Side-chain replacements in a minibinder against an actinomycete association-domain protein

The starting design was a 65-residue, three-helix minibinder seated on a largely helical face of its target, an Actinomycetes protein containing a calcium/calmodulin-dependent protein kinase II association domain. Every structure and binding outcome described here came from computation, not experiment.

Target sequence (possibly one domain of the protein): MTRRTPVRTAIVTAAVLLAGAGPAHAAASSPPPPHAPRHAAAHPHAAARPTTRQIAALFDRWNAALATRDAHVVAARYARDAVLLPTASAQVRTTHEEIVDYFEYFLQQRPQGRIQQRRITVLSPSAAIDTGLYQFTLTDKHGKTSKVDARYTFVYERHGRHWLIVNHHSSVVP

Starting binder sequence: VRFSPAERAAIRAFKRAYRNLRNGPPRDRPRNERALEEAMDALEDFGPHGYFLLAQAMSELRRER

Here is the predicted structure of the unmutated complex.
């Protein structure tokens, strides 16, 4: 509900995944059960409002996509009409191709993100905002690490059974 | 690490979608982008374990280049 929202503003600046060597969480001795196959409309009622924990997990999905170092994989977390306002680029990214292009550049720094402060607002069963501070650990081509703190806003919208970023704004903390 | 048949199928589906996006003609890019999105969602149906499956799929794709 719905594409009536006219503007979504996003910034992605240096988003840093913990480049945990490989899948630290996936090494658990007990794999989680696979989700049961579901219908696209798993519930006959209107979709339930998401919990704040469910919205918080969307950052982990985005962060895991960064860990792949593949711009197309990262861009797949964004809606096709998403808007990205990255702090490190003068260009607002308003097409999927422009978002891919930004991440082709940004992922060269091997970014790793960690939430420092977070406030989540569930606007409706299909819309939520996650806003706060995250820290990036960046690794340059020589293997030297640095940290960048940024203010962020992710605006999420439910598209079918999954959530996509429709707006992402990220700016370096002065 | 051994993967169940369902996990292997999901990894294969992701790799197919990824190859289609990267190797397909530009006119098919929007469709192939949606297919990649759907394949990633299917991996995520395994919960946090899906992140490991995604990493495995990307590792396999890189080895095949």
């Amino acid at each position: 509900m719905t594409r009536r929202t006219p503007v979504r503003t996003a910034i992605v600046t240096a988003a840093v995944l913990l480049a945990g060597a490989g899948p630290a969480h996936a090494a658990a001795s007990s794999p989680p059960p696979p989700h049961a196959p579901r219908h696209a409309a798993a519930h006959p009622h209107a979709a339930a409002r998401p919990t704040t924990r469910q919205i918080a997990a969307l950052f982990d999905r985005w962060n895991a996509a960064l860990a792949t170092r593949d711009a197309h994989v990262v861009a797949a977390r964004y809606a096709r009409d998403a808007v990205l306002l990255p702090t490190a680029s003068a260009q607002v990214r308003t097409t999927h191709e422009e978002i891919v292009d930004y991440f082709e550049y940004f992922l060269q720094q091997r970014p790793q993100g960690r939430i420092q402060q977070r406030r989540i607002t569930v606007l409706s069963p299909s819309a939520a905002i996650d806003t706060g501070l995250y820290q990036f650990t960046l690794t340059d081509k020589h293997g030297k690490t640095s940290k960048v703190d940024a203010r962020y806003t992710f605006v999420y919208e439910r598209h079918g059974r999954h959530w996509l970023i429709v707006n992402h704004h990220s700016s370096v903390v002065p | 690490v051994r993967f169940s048949p369902a996990e292997r199928a999901a990894i294969r589906a992701f790799k197919r979608a990824y190859r289609n996006l990267r190797n397909g003609p530009p006119r098919d890019r929007p469709r192939n982008e949606r297919a990649l999105e759907e394949a990633m969602d299917a991996l995520e149906d395994f919960g946090p374990h899906g992140y490991f499956l995604l990493a495995q799929a990307m590792s396999e794709l890189r080895r095949e280049r």

The binder's second helix ran along a row of positive charges, pairing Glu33 with target Arg80, Asp41 with target Arg77, Glu44 with target Arg61 and Arg77, and Asp45 with target Arg161. On the same helix, Glu37 rested against target Leu164, and Met40 against target Val73, Ala76 and Arg77.

From the first helix, Tyr18 hydrogen-bonded to target Asp70, while Leu21 and Arg22 leaned on target His72. From the third, Tyr51, Leu54 and Met58 covered target residues between Asp60 and Val73, and Arg62 hydrogen-bonded to the backbone of target Thr68.

In each round, a script made replacements in the incumbent, the best design so far, and the variant was compared with it.

Round 1 put methionine in place of Phe14 and tryptophan in place of Pro30. Carrying both, the design was predicted to bind more weakly than the incumbent. Phe14 had grazed target Val73, and methionine held no steady contact. Tryptophan extended proline's contact with target Arg80 to Ala79 and Leu164. However, the pose shifted, binder Glu33 lost its salt bridge, and binder Met40 left target Val73 and Ala76. The added contacts may not have repaid those losses.

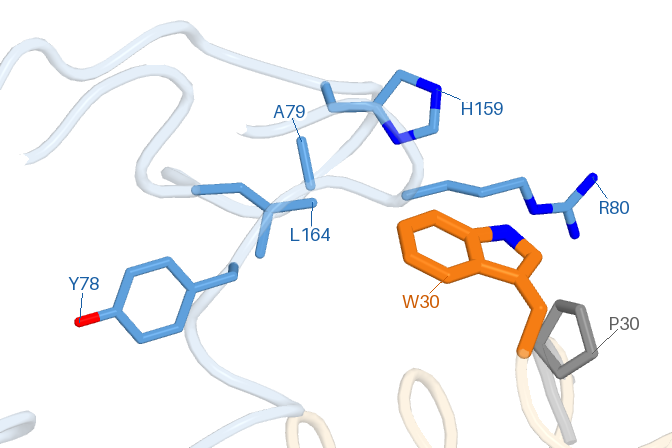
Tryptophan in place of Pro30 near target Ala79, Arg80 and Leu164, with the old binder laid onto the new pose, the old side chain gray, the new one orange and target residues blue. Here and below, any dashes link polar atoms that lie close in one sampled model; a bond that most other predictions lack is treated as absent in the text.

Round 2 put phenylalanine in place of Leu36 and alanine in place of Asp41. Against the target, this variant was modelled to perform on par with the incumbent. Position 36 traded target His72 for Val73 and Ala76. Alanine still touched target His162 but gave up the hydrogen bond to it and the salt bridge to target Arg77. Either those bonds mattered little or the ring's nonpolar packing compensated.

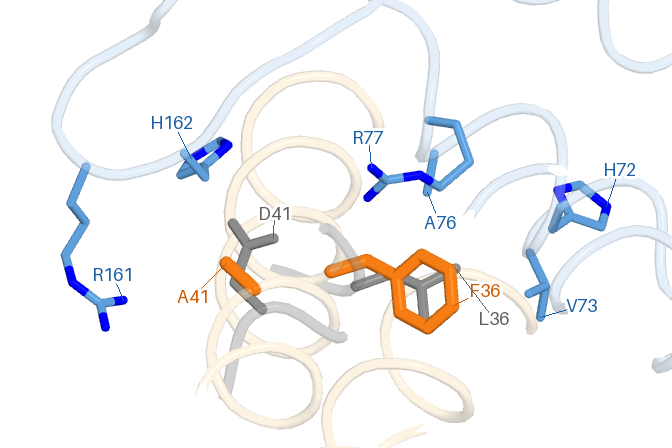
Phenylalanine in place of Leu36 and alanine in place of Asp41, with target His72, Val73, Ala76, Arg77 and His162.

Round 3 put leucine in place of Asp41. Introduced alone, it was a predicted setback for binding. Leucine kept contact with target His162, including a backbone hydrogen bond, but the salt bridge to target Arg77 vanished and the pose shifted. Since the alanine variant had lost that bridge without evident cost, the shift may have mattered more than the missing charge.

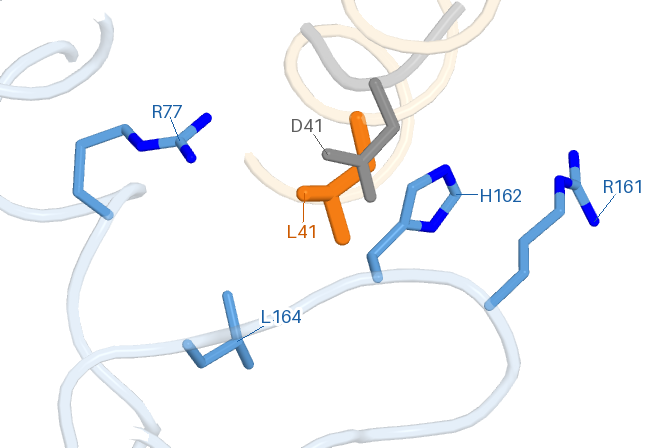
Leucine in place of Asp41, with target Arg77, Arg161, His162 and Leu164.

Round 4 put alanine in place of Asp45 and valine in place of Arg62. The computed outcome was strongly negative, and the binder could not be placed reliably. Asp45 had engaged target His35 and Arg161, and Arg62 the backbone of target Thr68. Neither new side chain could form a salt bridge or hydrogen bond, but the costs could not be separated.

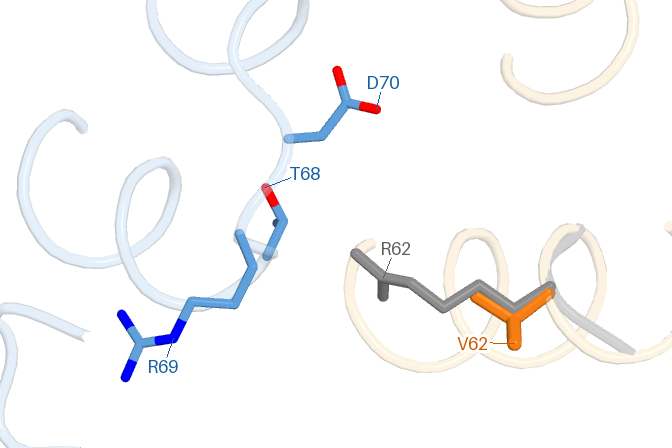
Valine in place of Arg62 near target Thr68, Arg69 and Asp70, with the variant laid onto the earlier design's pose.

Round 5 put lysine in place of Glu37 and arginine in place of Glu44. Carrying these, the design was expected to be a far weaker binder, and no dependable pose emerged. Both replacements reversed a charge, one beside target Leu164 and the other facing target Arg61 and Arg77. Repulsion from this arginine-rich surface was a plausible cause.

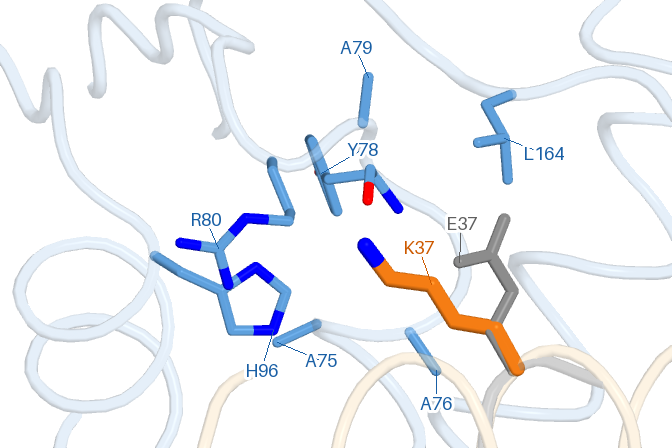
Lysine in place of Glu37 near target Ala76, Tyr78, Arg80 and Leu164, with the variant laid onto the earlier design's pose.

Round 6 put aspartate in place of Arg34 and histidine in place of Glu44. The variant was predicted to perform worse than the incumbent. Aspartate turned a like-charge encounter with target Arg80 into a salt bridge, and binder Arg29 paired with target Glu97. Histidine still lay against target Arg61 but formed no salt bridge with it or Arg77, a loss that may have outweighed the gains.

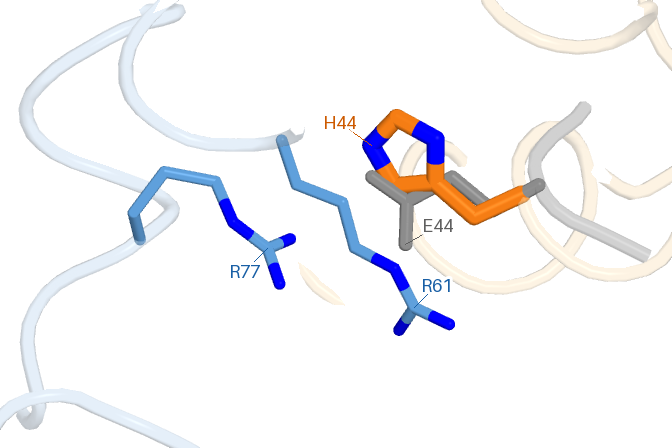
Histidine in place of Glu44, with target Arg61 and Arg77.

Round 7 put aspartate in place of Glu33. In the prediction, this was a large setback for binding. The shorter acid kept the salt bridge to target Arg80 and the packing on target His96, and even added a hydrogen bond to that histidine. The contacts did not explain the result, a reminder that conserving charge does not guarantee a harmless replacement.

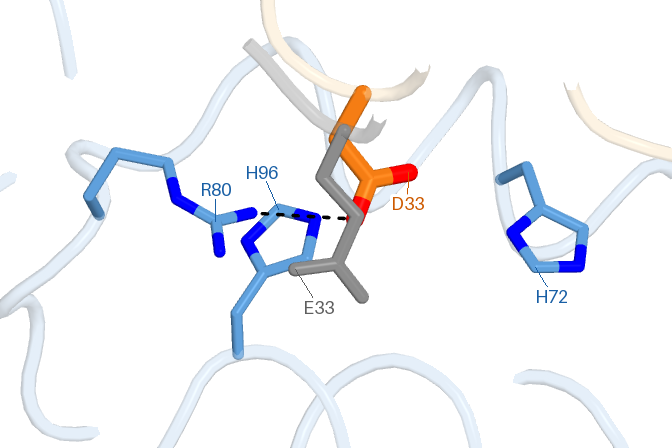
Aspartate in place of Glu33, with target His72, Arg80 and His96.

Round 8 put aspartate in place of Arg62. The computed effect on binding was sharply negative. The hydrogen bond to the backbone of target Thr68 disappeared, the pose shifted, and binder Met40, Leu54 and Met58 each lost some packing. Like valine earlier, aspartate lacked arginine's reach and hydrogen-bond donors, suggesting that Arg62 tethered the end of the third helix.

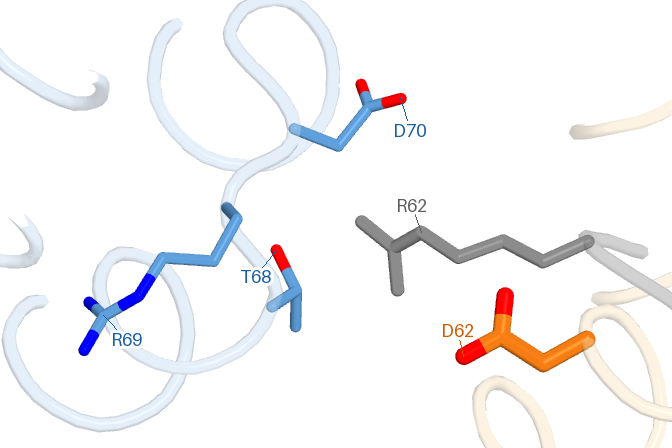
Aspartate in place of Arg62, with target Thr68, Arg69 and Asp70.

Round 9 put tryptophan in place of Arg34. With it, the design was predicted to bind far more weakly than the incumbent. The ring removed the like charge near target Arg80 and settled on target His162, but binder Met40 lost target Ala76 and binder Met58 lost target Asp70. Its bulk may have disturbed the fit. Neither attempt to remove this apparent repulsion had helped.

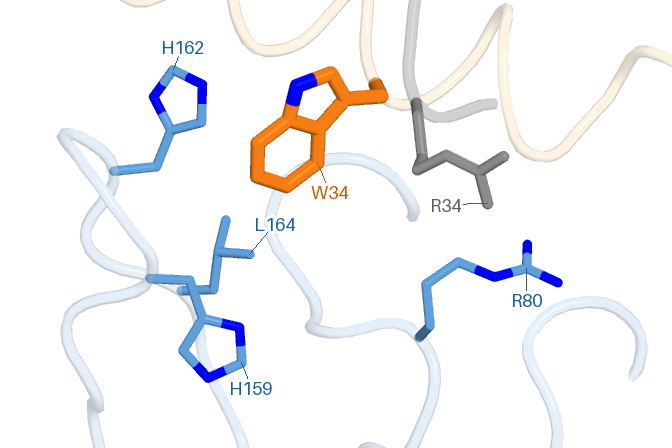
Tryptophan in place of Arg34, with target Arg80, His159, His162 and Leu164.

Round 10 put alanine in place of Asp45 and leucine in place of Pro48. Against the target, the variant was modelled to perform far worse, with no trustworthy placement. Pro48, early in the third helix, had only brushed target Pro32. Losing the salt bridge from Asp45 to target Arg161 was a suspect shared with round 4, although replacing a proline could also have altered the backbone.

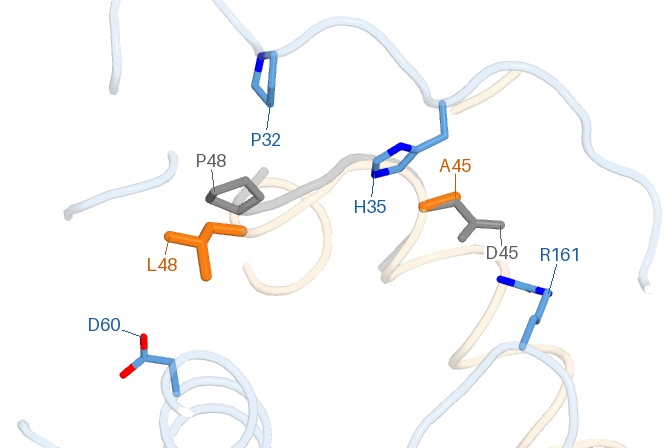
Leucine in place of Pro48 and alanine in place of Asp45 near target Pro32, His35 and Arg161, with the variant laid onto the earlier design's pose.

Round 11 put asparagine in place of Glu44. On its own, this was a major predicted setback. The neutral amide still touched target Arg61 but could not make salt bridges with it or Arg77. Together with the arginine and histidine variants, this pointed to a need for negative charge at position 44.

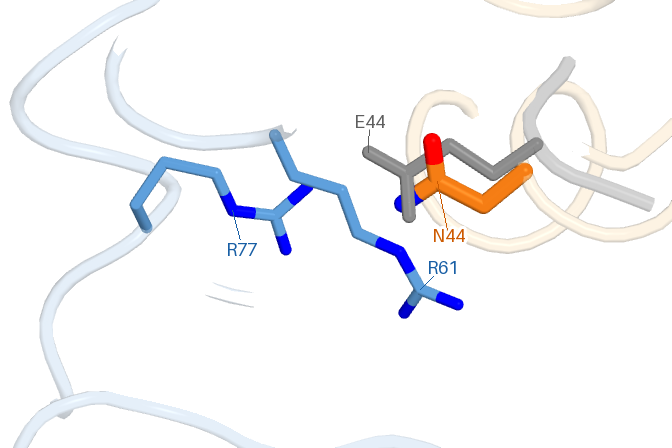
Asparagine in place of Glu44, with target Arg61 and Arg77.

Round 12 put glutamine in place of Glu37. The computed outcome was strongly positive, and the variant became the incumbent. Glutamate had merely rested on target Leu164. Glutamine kept that contact, packed on target Ala76 and hydrogen-bonded to the backbone of target Ala76 and Tyr78, while binder Arg29 paired with target Glu97. An amide can donate hydrogen bonds to backbone carbonyls, which a carboxylate cannot, and it costs less to bury. That probably explained the gain.

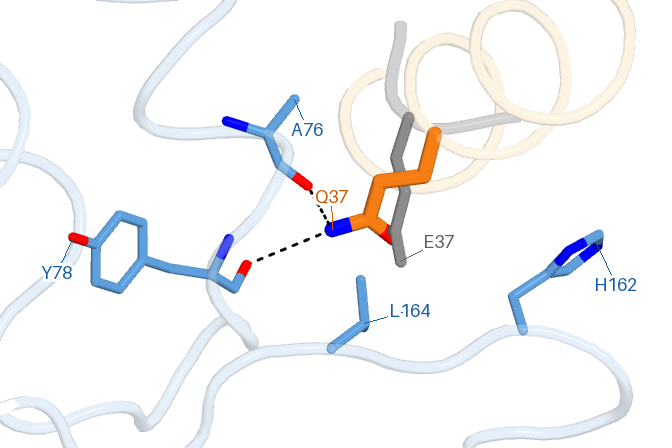
Glutamine in place of Glu37, with target Ala76, Tyr78, His162 and Leu164.

Round 13 put arginine in place of Pro30 and aspartate in place of Glu44. Carrying both, the design was predicted to be a stronger binder and became the incumbent, retaining Gln37. Aspartate preserved the salt bridges to target Arg61 and Arg77, consistent with a need for an acid there. Yet the new arginine brought a like charge near target Arg80, binder Glu33 sat near the likewise negative target Glu97, and binder Asp41 lost its bridge to target Arg77. The contacts left the gain unexplained, and neither replacement could be credited alone.

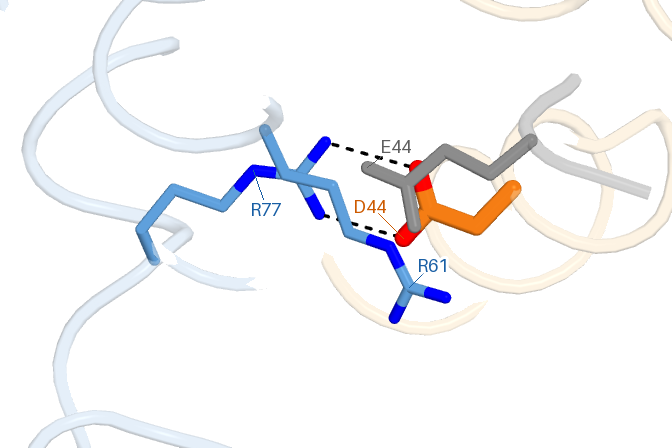
Aspartate in place of Glu44, with target Arg61 and Arg77.

Round 14 again put leucine in place of Asp41. This time the variant was expected to perform on par with the incumbent, which stayed. Aspartate had by now only packed on target His162. Leucine kept that contact, added a backbone hydrogen bond there and reached target Leu164. The contrast with round 3 suggested that a replacement's cost depended on the surrounding design.

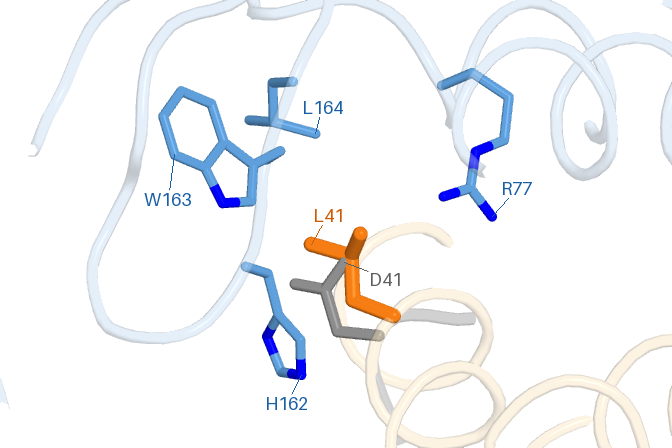
Leucine in place of Asp41 near target Arg77, His162, Trp163 and Leu164, with the old binder laid onto the new pose.

Round 15 put lysine in place of Arg22. Introduced into the incumbent, it was a neutral change for predicted binding. Arginine had leaned on target His72, whereas lysine made no lasting contact and binder Leu36 moved against that histidine. The arginine's contact appeared dispensable.

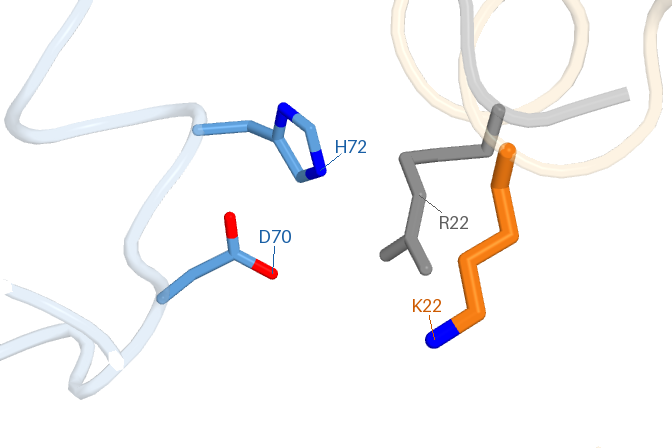
Lysine in place of Arg22, with target Asp70 and His72.

Round 16 put leucine in place of Met40 and glycine in place of Ala42. The computed outcome was flat. Leucine kept methionine's contact with target Arg77 but not with Val73 or Ala76, and binder Glu33 lost its bridge to target Arg80. Position 42 had no steady contact either way. The contacts gave no reason why these losses were tolerated.

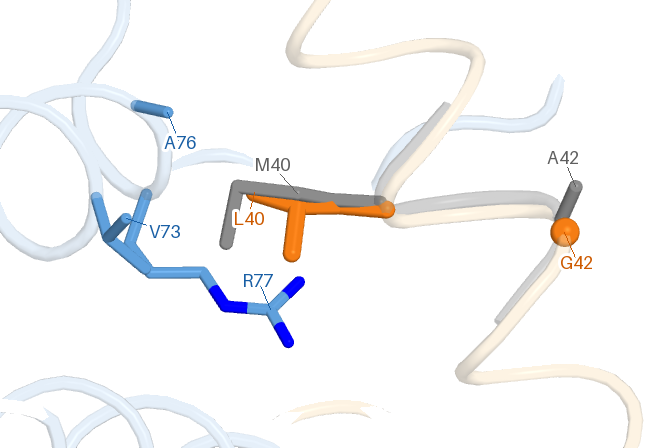
Leucine in place of Met40 and glycine in place of Ala42, with target Val73, Ala76 and Arg77.

Round 17 put lysine in place of Arg22 and glycine in place of Ala42. With this pair, predicted binding was about the same as the incumbent's. Lysine now touched target His72, glycine skimmed target Arg161, and binder Phe14 packed on target Val73. The outcome had been level whether or not lysine reached the histidine, suggesting that this contact contributed little.

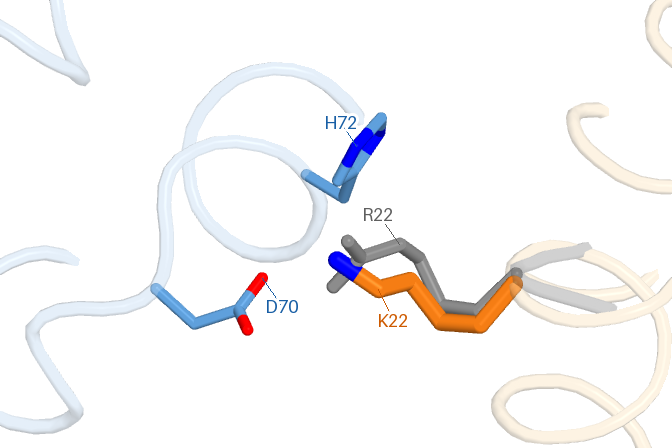
Lysine in place of Arg22, with target Asp70 and His72.

Round 18 put tyrosine in place of Phe14. Against the target, the variant was predicted to perform far worse, and its pose could not be established. Phenylalanine had only grazed target Val73, so lost contacts offered little explanation. As the methionine variant had also fared poorly, the ring may have supported the binder's own packing in a space unsuited to other shapes or an added hydroxyl.

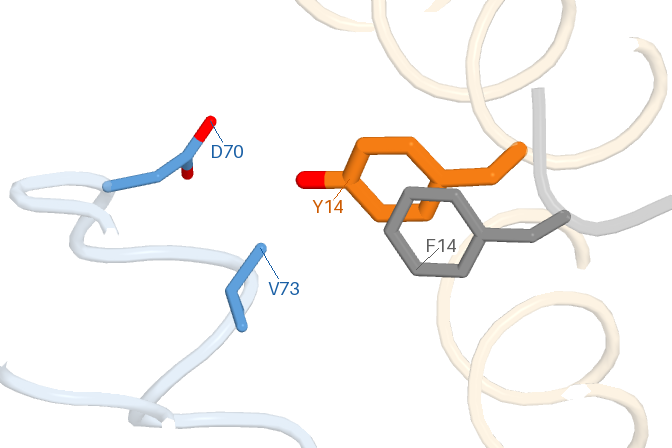
Tyrosine in place of Phe14, with target Asp70 and Val73.

Round 19 put leucine in place of Asp41 and isoleucine in place of Tyr51. Together they were neutral for predicted binding. Leucine again lay on target His162 and Leu164. Isoleucine kept tyrosine's packing on target Asp60 and Ala64 but lost Arg61, which instead hydrogen-bonded to the backbone of binder Gly47. An aromatic ring seemed unnecessary here, at least alongside Leu41.

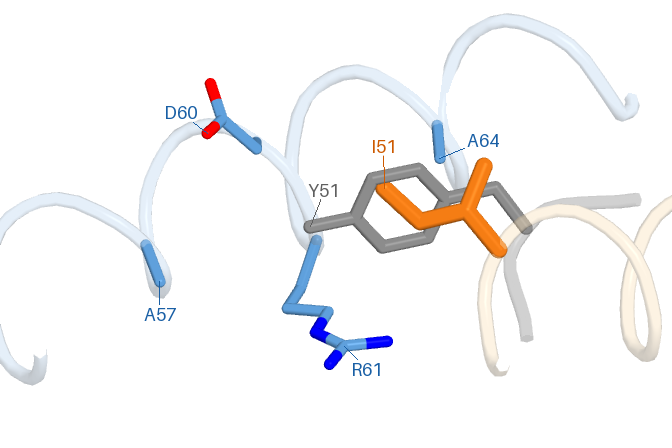
Isoleucine in place of Tyr51, with target Ala57, Asp60, Arg61 and Ala64.

The best design overall was the one from round 13, with arginine in place of Pro30, glutamine in place of Glu37 and aspartate in place of Glu44. It was predicted to bind far better than the starting design, and its interface was modelled with confidence.

Final binder sequence: VRFSPAERAAIRAFKRAYRNLRNGPPRDRRRNERALQEAMDALDDFGPHGYFLLAQAMSELRRER

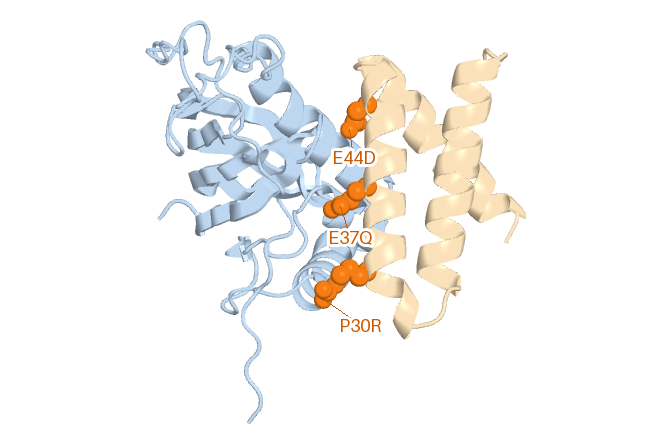
The whole final complex, with the target pale blue, the binder pale orange and the side chains that differ from the start as orange spheres.

Against this target, the predictions favored an acid at binder position 44, facing target Arg61 and Arg77, and a neutral amide at position 37, where glutamine reached the backbone of target Ala76 and Tyr78. They also favored keeping Glu33 by target Arg80, Arg62 by the backbone of target Thr68, and Phe14 despite its slight contact. Asp45 opposite target Arg161 looked worth keeping, although it was never replaced alone. Binder Tyr18, Leu54 and Met58 covered the patch around target Thr68, Asp70 and Val73 but were never varied. Positions 22, 40, 41, 42 and 51 accepted the replacements tried in the improved design without a predicted gain.

The predictions disfavored a neutral or positive residue at position 44, a shorter acid at 33, an acid at 62, tryptophan at 34 and tyrosine at 14. Extra contacts alone were a poor guide, and the clearest computed gain came from matching a side chain's hydrogen-bond donors to the target backbone beside it.